The target is the eukaryotic protein BUD31 homolog.

Target sequence: MPRIRTARTRVPDGFDVLEETLEELNQRMRDAETESHDGKRKNEALWPIFRITHERSRYIFDMWQDRKISREVYDFCLREKHADAALIAKWKKQGYERLCCLQCIQTRDHNFGTTCICRVPKESLPEDRTVECTHCGCRGCSN

Starting minibinder: DDDDFEELYRQLLYYFRALFSFIIMEARRELRRAGRRDYRRIERDFSNRMKRAYRSFLRFLRRLQ

Predicted complex (target, then binder):
Amino acid sequence: MPRIRTARTRVPDGFDVLEETLEELNQRMRDAETESHDGKRKNEALWPIFRITHERSRYIFDMWQDRKISREVYDFCLREKHADAALIAKWKKQGYERLCCLQCIQTRDHNFGTTCICRVPKESLPEDRTVECTHCGCRGCSN
Amino acid sequence: DDDDFEELYRQLLYYFRALFSFIIMEARRELRRAGRRDYRRIERDFSNRMKRAYRSFLRFLRRLQ
């Protein structure tokens, strides 16, 4: 049975500012964990986990940028996986400030080269083309 | 087609990695807040969630085939 280590991991002062919102997001994740997938397209069944992970990470990153949490609290959130550190690192790069998930920028055989259609600027798409991310359902996340 | 299968399989791997990470994070958080008399219950609940998530992964994997 796998063990979970908590020794020497203490909650920094100021973390409580995040608790109500994180609990709401975590409850949505728990609900998605047990939700029925009957009647959904295969990729749609996966969307909530990606979407909620994005929302949780964005909340923490925005709180840090708005100076509402200390560096210690922010670093704790990254270490304890309250936020996706790799995704946040991409948000700091020009052109990726709104990236919906890391899967969208993986180099694979996609119809539009090396990225998901949600990364293609709307002005570069055929008129009336519907943008829908295969990973989370977003309608576009390019800048 | 084969491109759709590979894409969905990759999504599935990433999905379950994110889900497993979430379950681990929650269990670690509960253990930090708990007294020792609750440790066995928390570890049991964690194990059950991981098993359920793994069974869900296997179900999704079978649907891809």

None of these binders has been made or tested, and all structures and binding effects are predictions.

## Candidate 1

What do R32A and S47D do to the starting binder? The pair ranks far worse and is dropped. In the binder's first helix, R32 lies against target T9 and forms a salt bridge with target E80, and alanine keeps neither contact. Position 47, in the second helix, only grazes target M1 either way, so losing the arginine is the likelier cause.

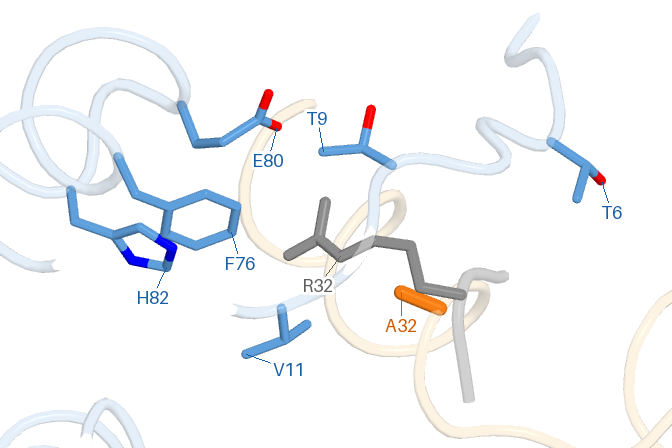
R32A near target T9 and E80, with the old side chain gray, the new one orange and target residues blue. These views use one predicted model apiece and draw its polar contacts as dashes; the discussion ignores those that don't recur across predictions.

## Candidate 2

How do R29E and F60L fare? They are superior by the score and make the best design so far. E29 trades a salt bridge with target E23 for packing on target H82, near the like-charged E80. In the second helix, L60 keeps target H37 but loses A45 and L46. These changes do not clearly explain the gain, though binder R32 adds contacts with target F76 and the T9 backbone.

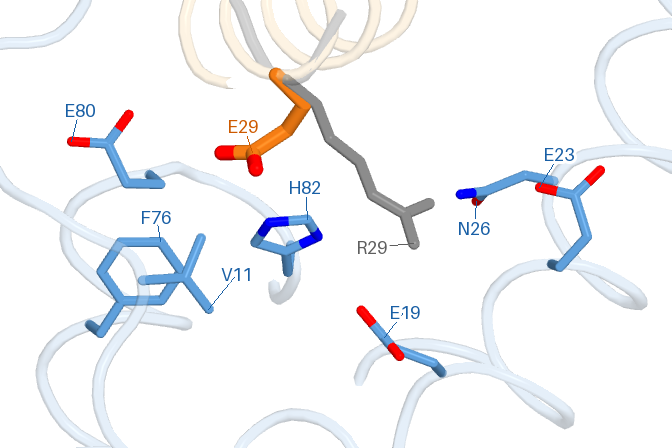
R29E with target E23, E80 and H82.

## Candidate 3

What about L12I with L19P? This candidate ranks far worse, with no reliable binding pose predicted. The two leucines normally touch target L46 and E33, respectively. Proline lacks a backbone NH and may disrupt the first helix, although L12I could contribute.

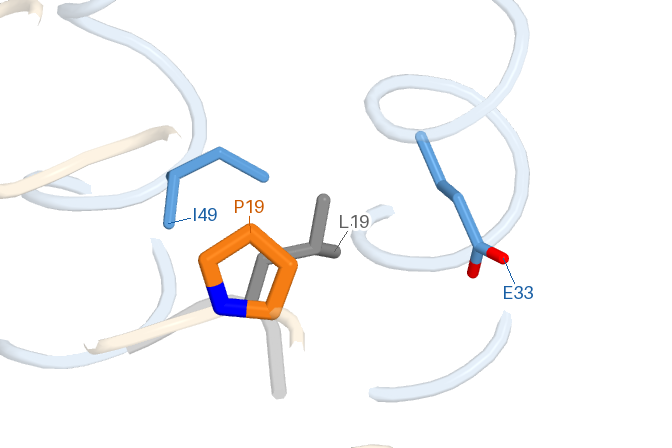
L19P near target E33 and I49, laid onto the earlier design's pose.

## Candidate 4

How does the binder respond to Y14N and F22M? The pair is computed to be strongly unfavorable, and its placement is uncertain. Binder Y14 rests on target F50 and Q103, and binder F22 on target N26, M29 and R30. Both edits remove an aromatic ring, probably sacrificing broad packing surfaces.

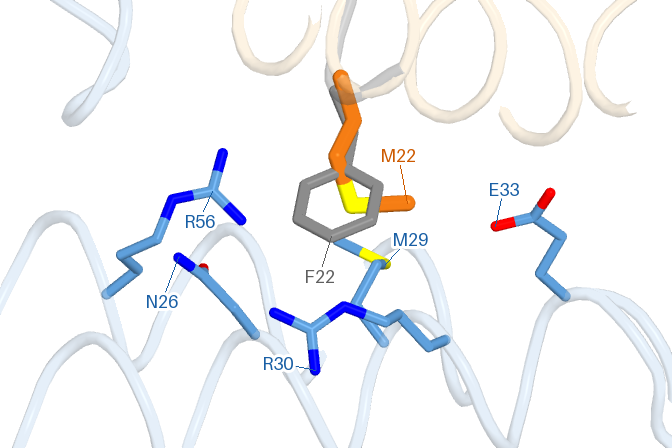
F22M near target N26, M29 and R30, laid onto the earlier design's pose.

## Candidate 5

What follows from F22L and R28Q? The result is far inferior by the score, without a dependable pose. Leucine is hydrophobic but lacks the flat face of F22, and neutral glutamine cannot replace the salt bridge from binder R28 to target E80. Either loss could be responsible.

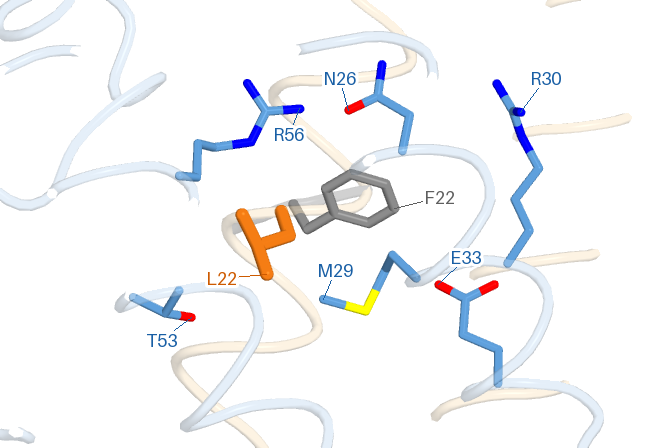
F22L with target N26, M29 and R30.

## Candidate 6

And Y14A with F22I? These rank far worse, and the model cannot place the binder with confidence. Alanine offers little to target F50, and branched isoleucine may fit poorly against target M29. With both rings removed together, their separate importance remains unknown.

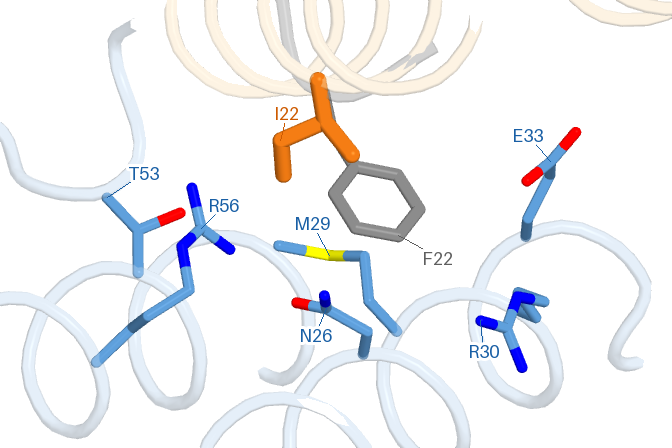
F22I near target N26, M29 and R30, laid onto the earlier design's pose.

## Candidate 7

What is the effect of F20S and L64I? It is computed to be favorable, and both edits join the best design so far. Binder position 20 has no stable target contact before or after, while position 64, near the binder's end, touches target K42 with either side chain. Binder A27 regains target I4, but the contacts give no clear reason for the improvement.

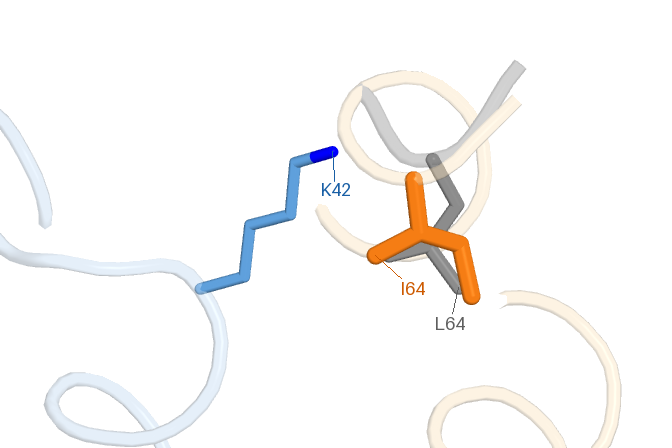
L64I beside target K42.

## Candidate 8

Do L8Q and M50F change the ranking? It stays about level, so neither is kept. Binder Q8 hydrogen-bonds to target K42, where leucine packed, and binder F50 touches target P2 as well as M1. Hydrogen bonds lost from binder R32 and R63 may offset these additions.

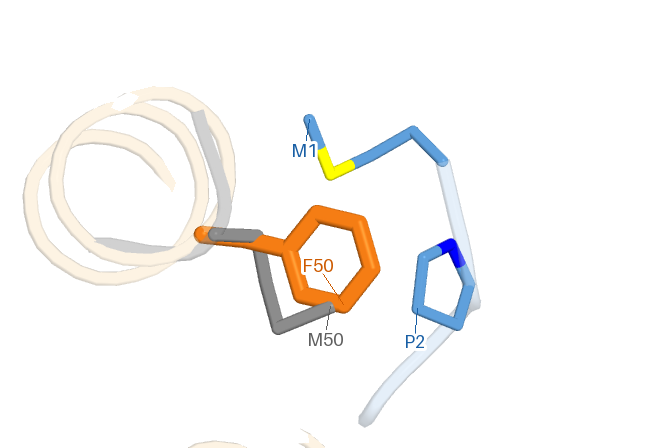
M50F with target M1 and P2.

## Candidate 9

How do E26R and R32K compare? They rank far worse, leaving no trustworthy pose. E26R puts a positive charge where the binder had a salt bridge with target R30. Lysine at 32 keeps its charge but lacks the flat, multi-donor group with which arginine can engage target T9, F76 and E80 together. Both edits may hurt.

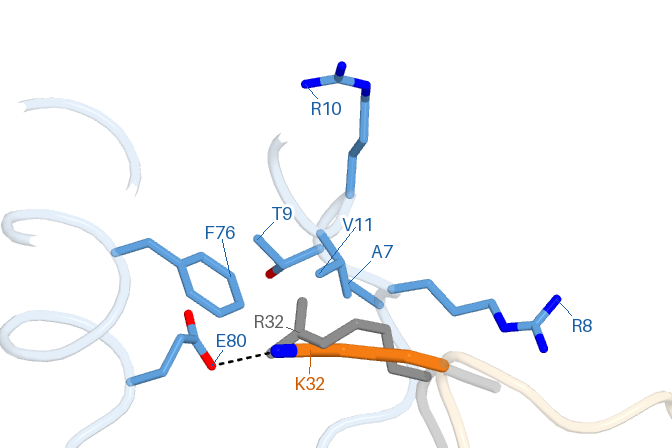
R32K with target T9, F76 and E80.

## Candidate 10

What happens with Y14F and F22Y? The score is essentially unchanged, and the edits are not adopted. Binder F14 still packs on target F50 and Q103 but loses a hydrogen bond to D109. Binder Y22 keeps target N26 and M29, leaves R30, reaches I52 and T53, and hydrogen-bonds to N26 and R56. Set beside the earlier replacements, this suggests that the rings matter more than their hydroxyl groups.

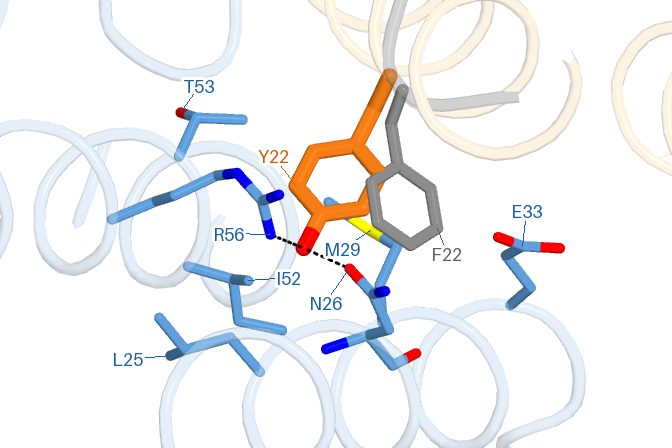
F22Y with target N26, M29, I52, T53 and R56.

## Candidate 11

Where do R10F and R32N lead? They are far inferior by the score, with no well-defined complex predicted. Phenylalanine cannot keep binder R10's salt bridge to target D109. Asparagine at 32 is neutral and probably too short to span target T9, F76 and E80.

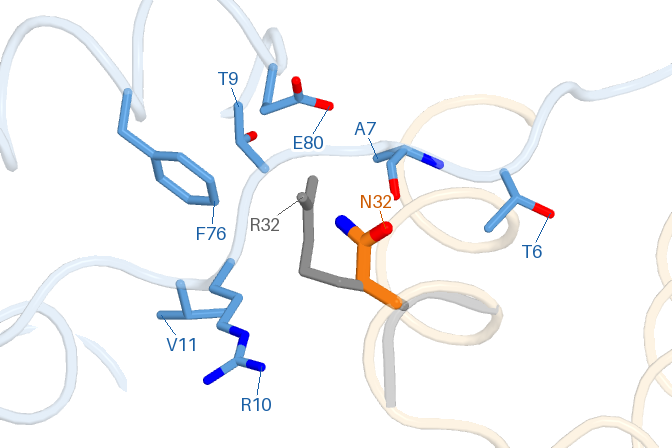
R32N near target T9, F76 and E80, laid onto the earlier design's pose.

## Candidate 12

What about R10Y and R63E? They rank about the same and are set aside. Binder Y10 gives up target D109 and packs on R108. Binder E63 exchanges hydrogen bonds to the backbone of target H37 and K40 for a salt bridge with K42. Tolerance of a ring at 10 points toward R32N as the trouble in candidate 11.

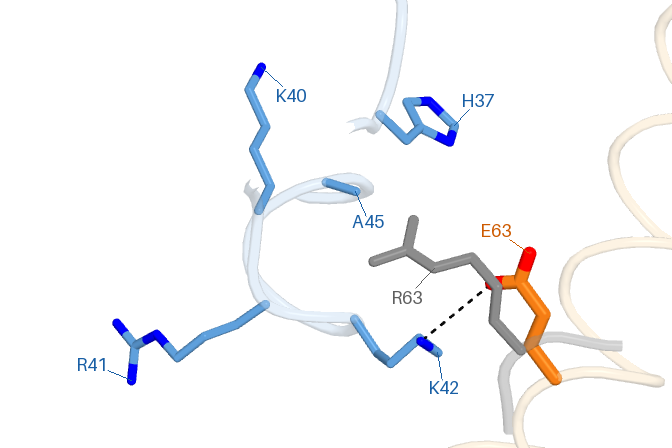
R63E with target H37, K40 and K42.

## Candidate 13

How does R10H with E43Y score? It roughly ties the best design so far, which stays. Binder H10 meets target D109 through a hydrogen bond instead of a salt bridge. In the second helix, Y43 packs on target I4 and hydrogen-bonds to its backbone. Losing the contacts of binder Y15 with target F50 and binder A27 with I4 may cancel any benefit.

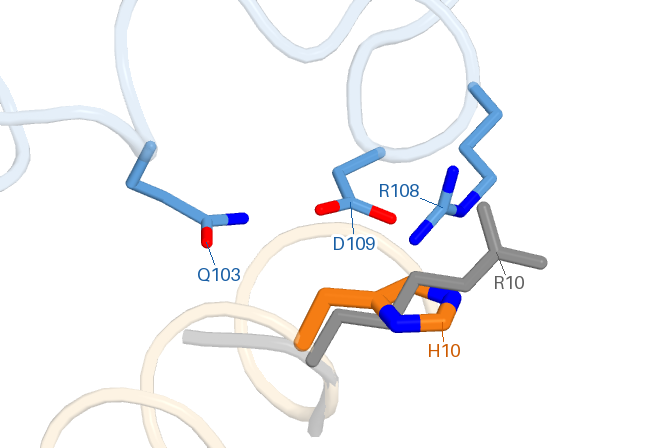
R10H with target Q103, R108 and D109.

## Candidate 14

Do R10K and I24R make a difference? The pair is computed to be about neutral and is not retained. Binder K10 loses target D109 and only brushes Q103, while binder R24 hydrogen-bonds to the backbone of target R3. The salt bridge at 10 again appears dispensable.

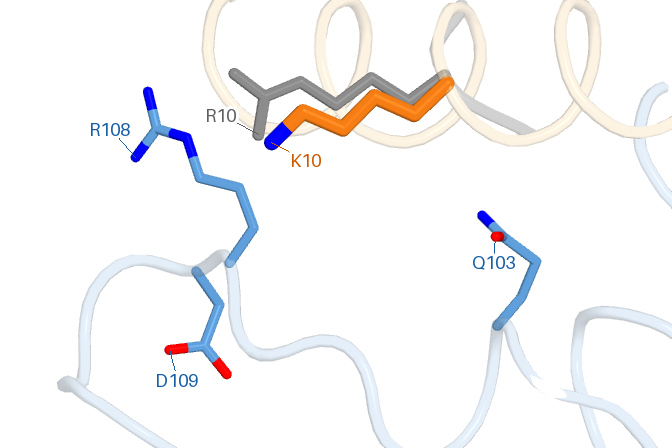
R10K with target Q103, R108 and D109.

## Candidate 15

What comes of Q11D and A18L? Together they rank better and become the best design so far. Binder D11 replaces a hydrogen bond to target T134 with bonds to Q103 and H135, and adds packing on F50. Where alanine scarcely reached the target, L18 packs on I49, F50 and T53. Filling this largely hydrophobic patch and adding polar bonds may both help, but the effects cannot be separated.

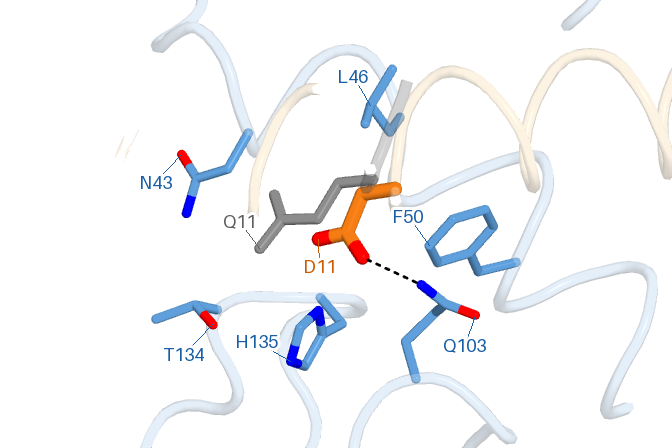
Q11D with target F50, Q103, T134 and H135.

## Candidate 16

How do D3E and Y39R perform? The ranking hardly moves, and neither is carried forward. Near the binder's start, E3 loses the salt bridge and backbone hydrogen bond that D3 made with target R108. Binder R39 gains a hydrogen bond to target T6, perhaps compensating.

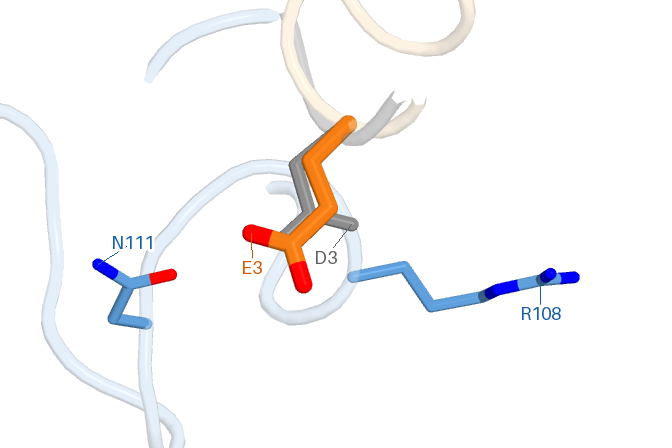
D3E near target R108 and N111.

## Candidate 17

What does F22M do alongside E26K? The pair is inferior by the score and is dropped. The pose shifts: binder M22 lies against target M1, P2 and K81, away from N26, M29 and R30. Binder K26 hydrogen-bonds to target T9, and the R30 salt bridge is gone. Binder Y15 also leaves target L46 and F50. The lost ring and reversed charge may together dislodge the helix.

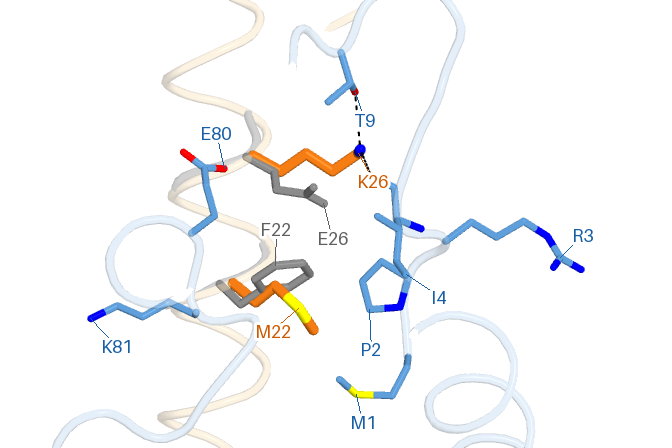
F22M and E26K with target M1, P2, T9 and K81, the old binder laid onto the new pose.

## What the predictions favor

The best design overall is candidate 15, which carries Q11D, A18L, F20S, R29E, F60L and L64I. It ranks far better than the start, and its interface is predicted with confidence.

Final sequence: DDDDFEELYRDLLYYFRLLSSFIIMEAREELRRAGRRDYRRIERDFSNRMKRAYRSFLRLLRRIQ

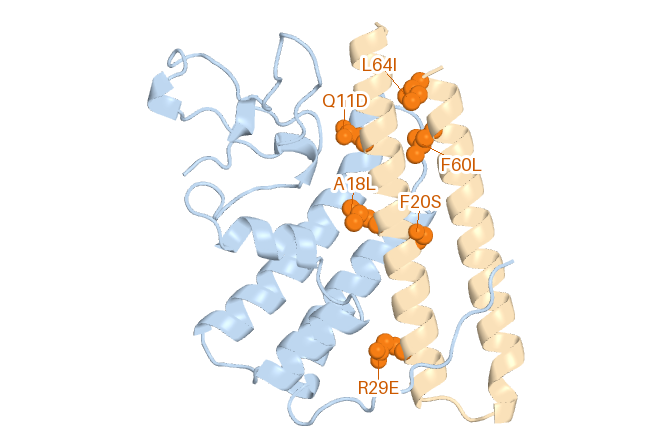
The final complex, with the target pale blue, the binder pale orange and side chains that differ from the start as orange spheres.

The binder's first helix carries most of the modelled interface. The predictions favor aromatic rings at 14, against target F50 and Q103, and at 22, against N26 and M29. Between them, binder Y15 and L18 cover the patch around target I49 and F50, while binder D11 hydrogen-bonds to target Q103 and H135. The favored charges are glutamate at 26, facing target R30, and arginines at 28 and 32, facing target E80. Position 10 accepts several side chains, and 63 tolerates a charge reversal.

Every edit was tested with a partner, so individual preferences are inferences. They argue against replacing R32, losing the rings at 14 and 22, placing a positive charge at 26, or putting proline in the middle of the first helix.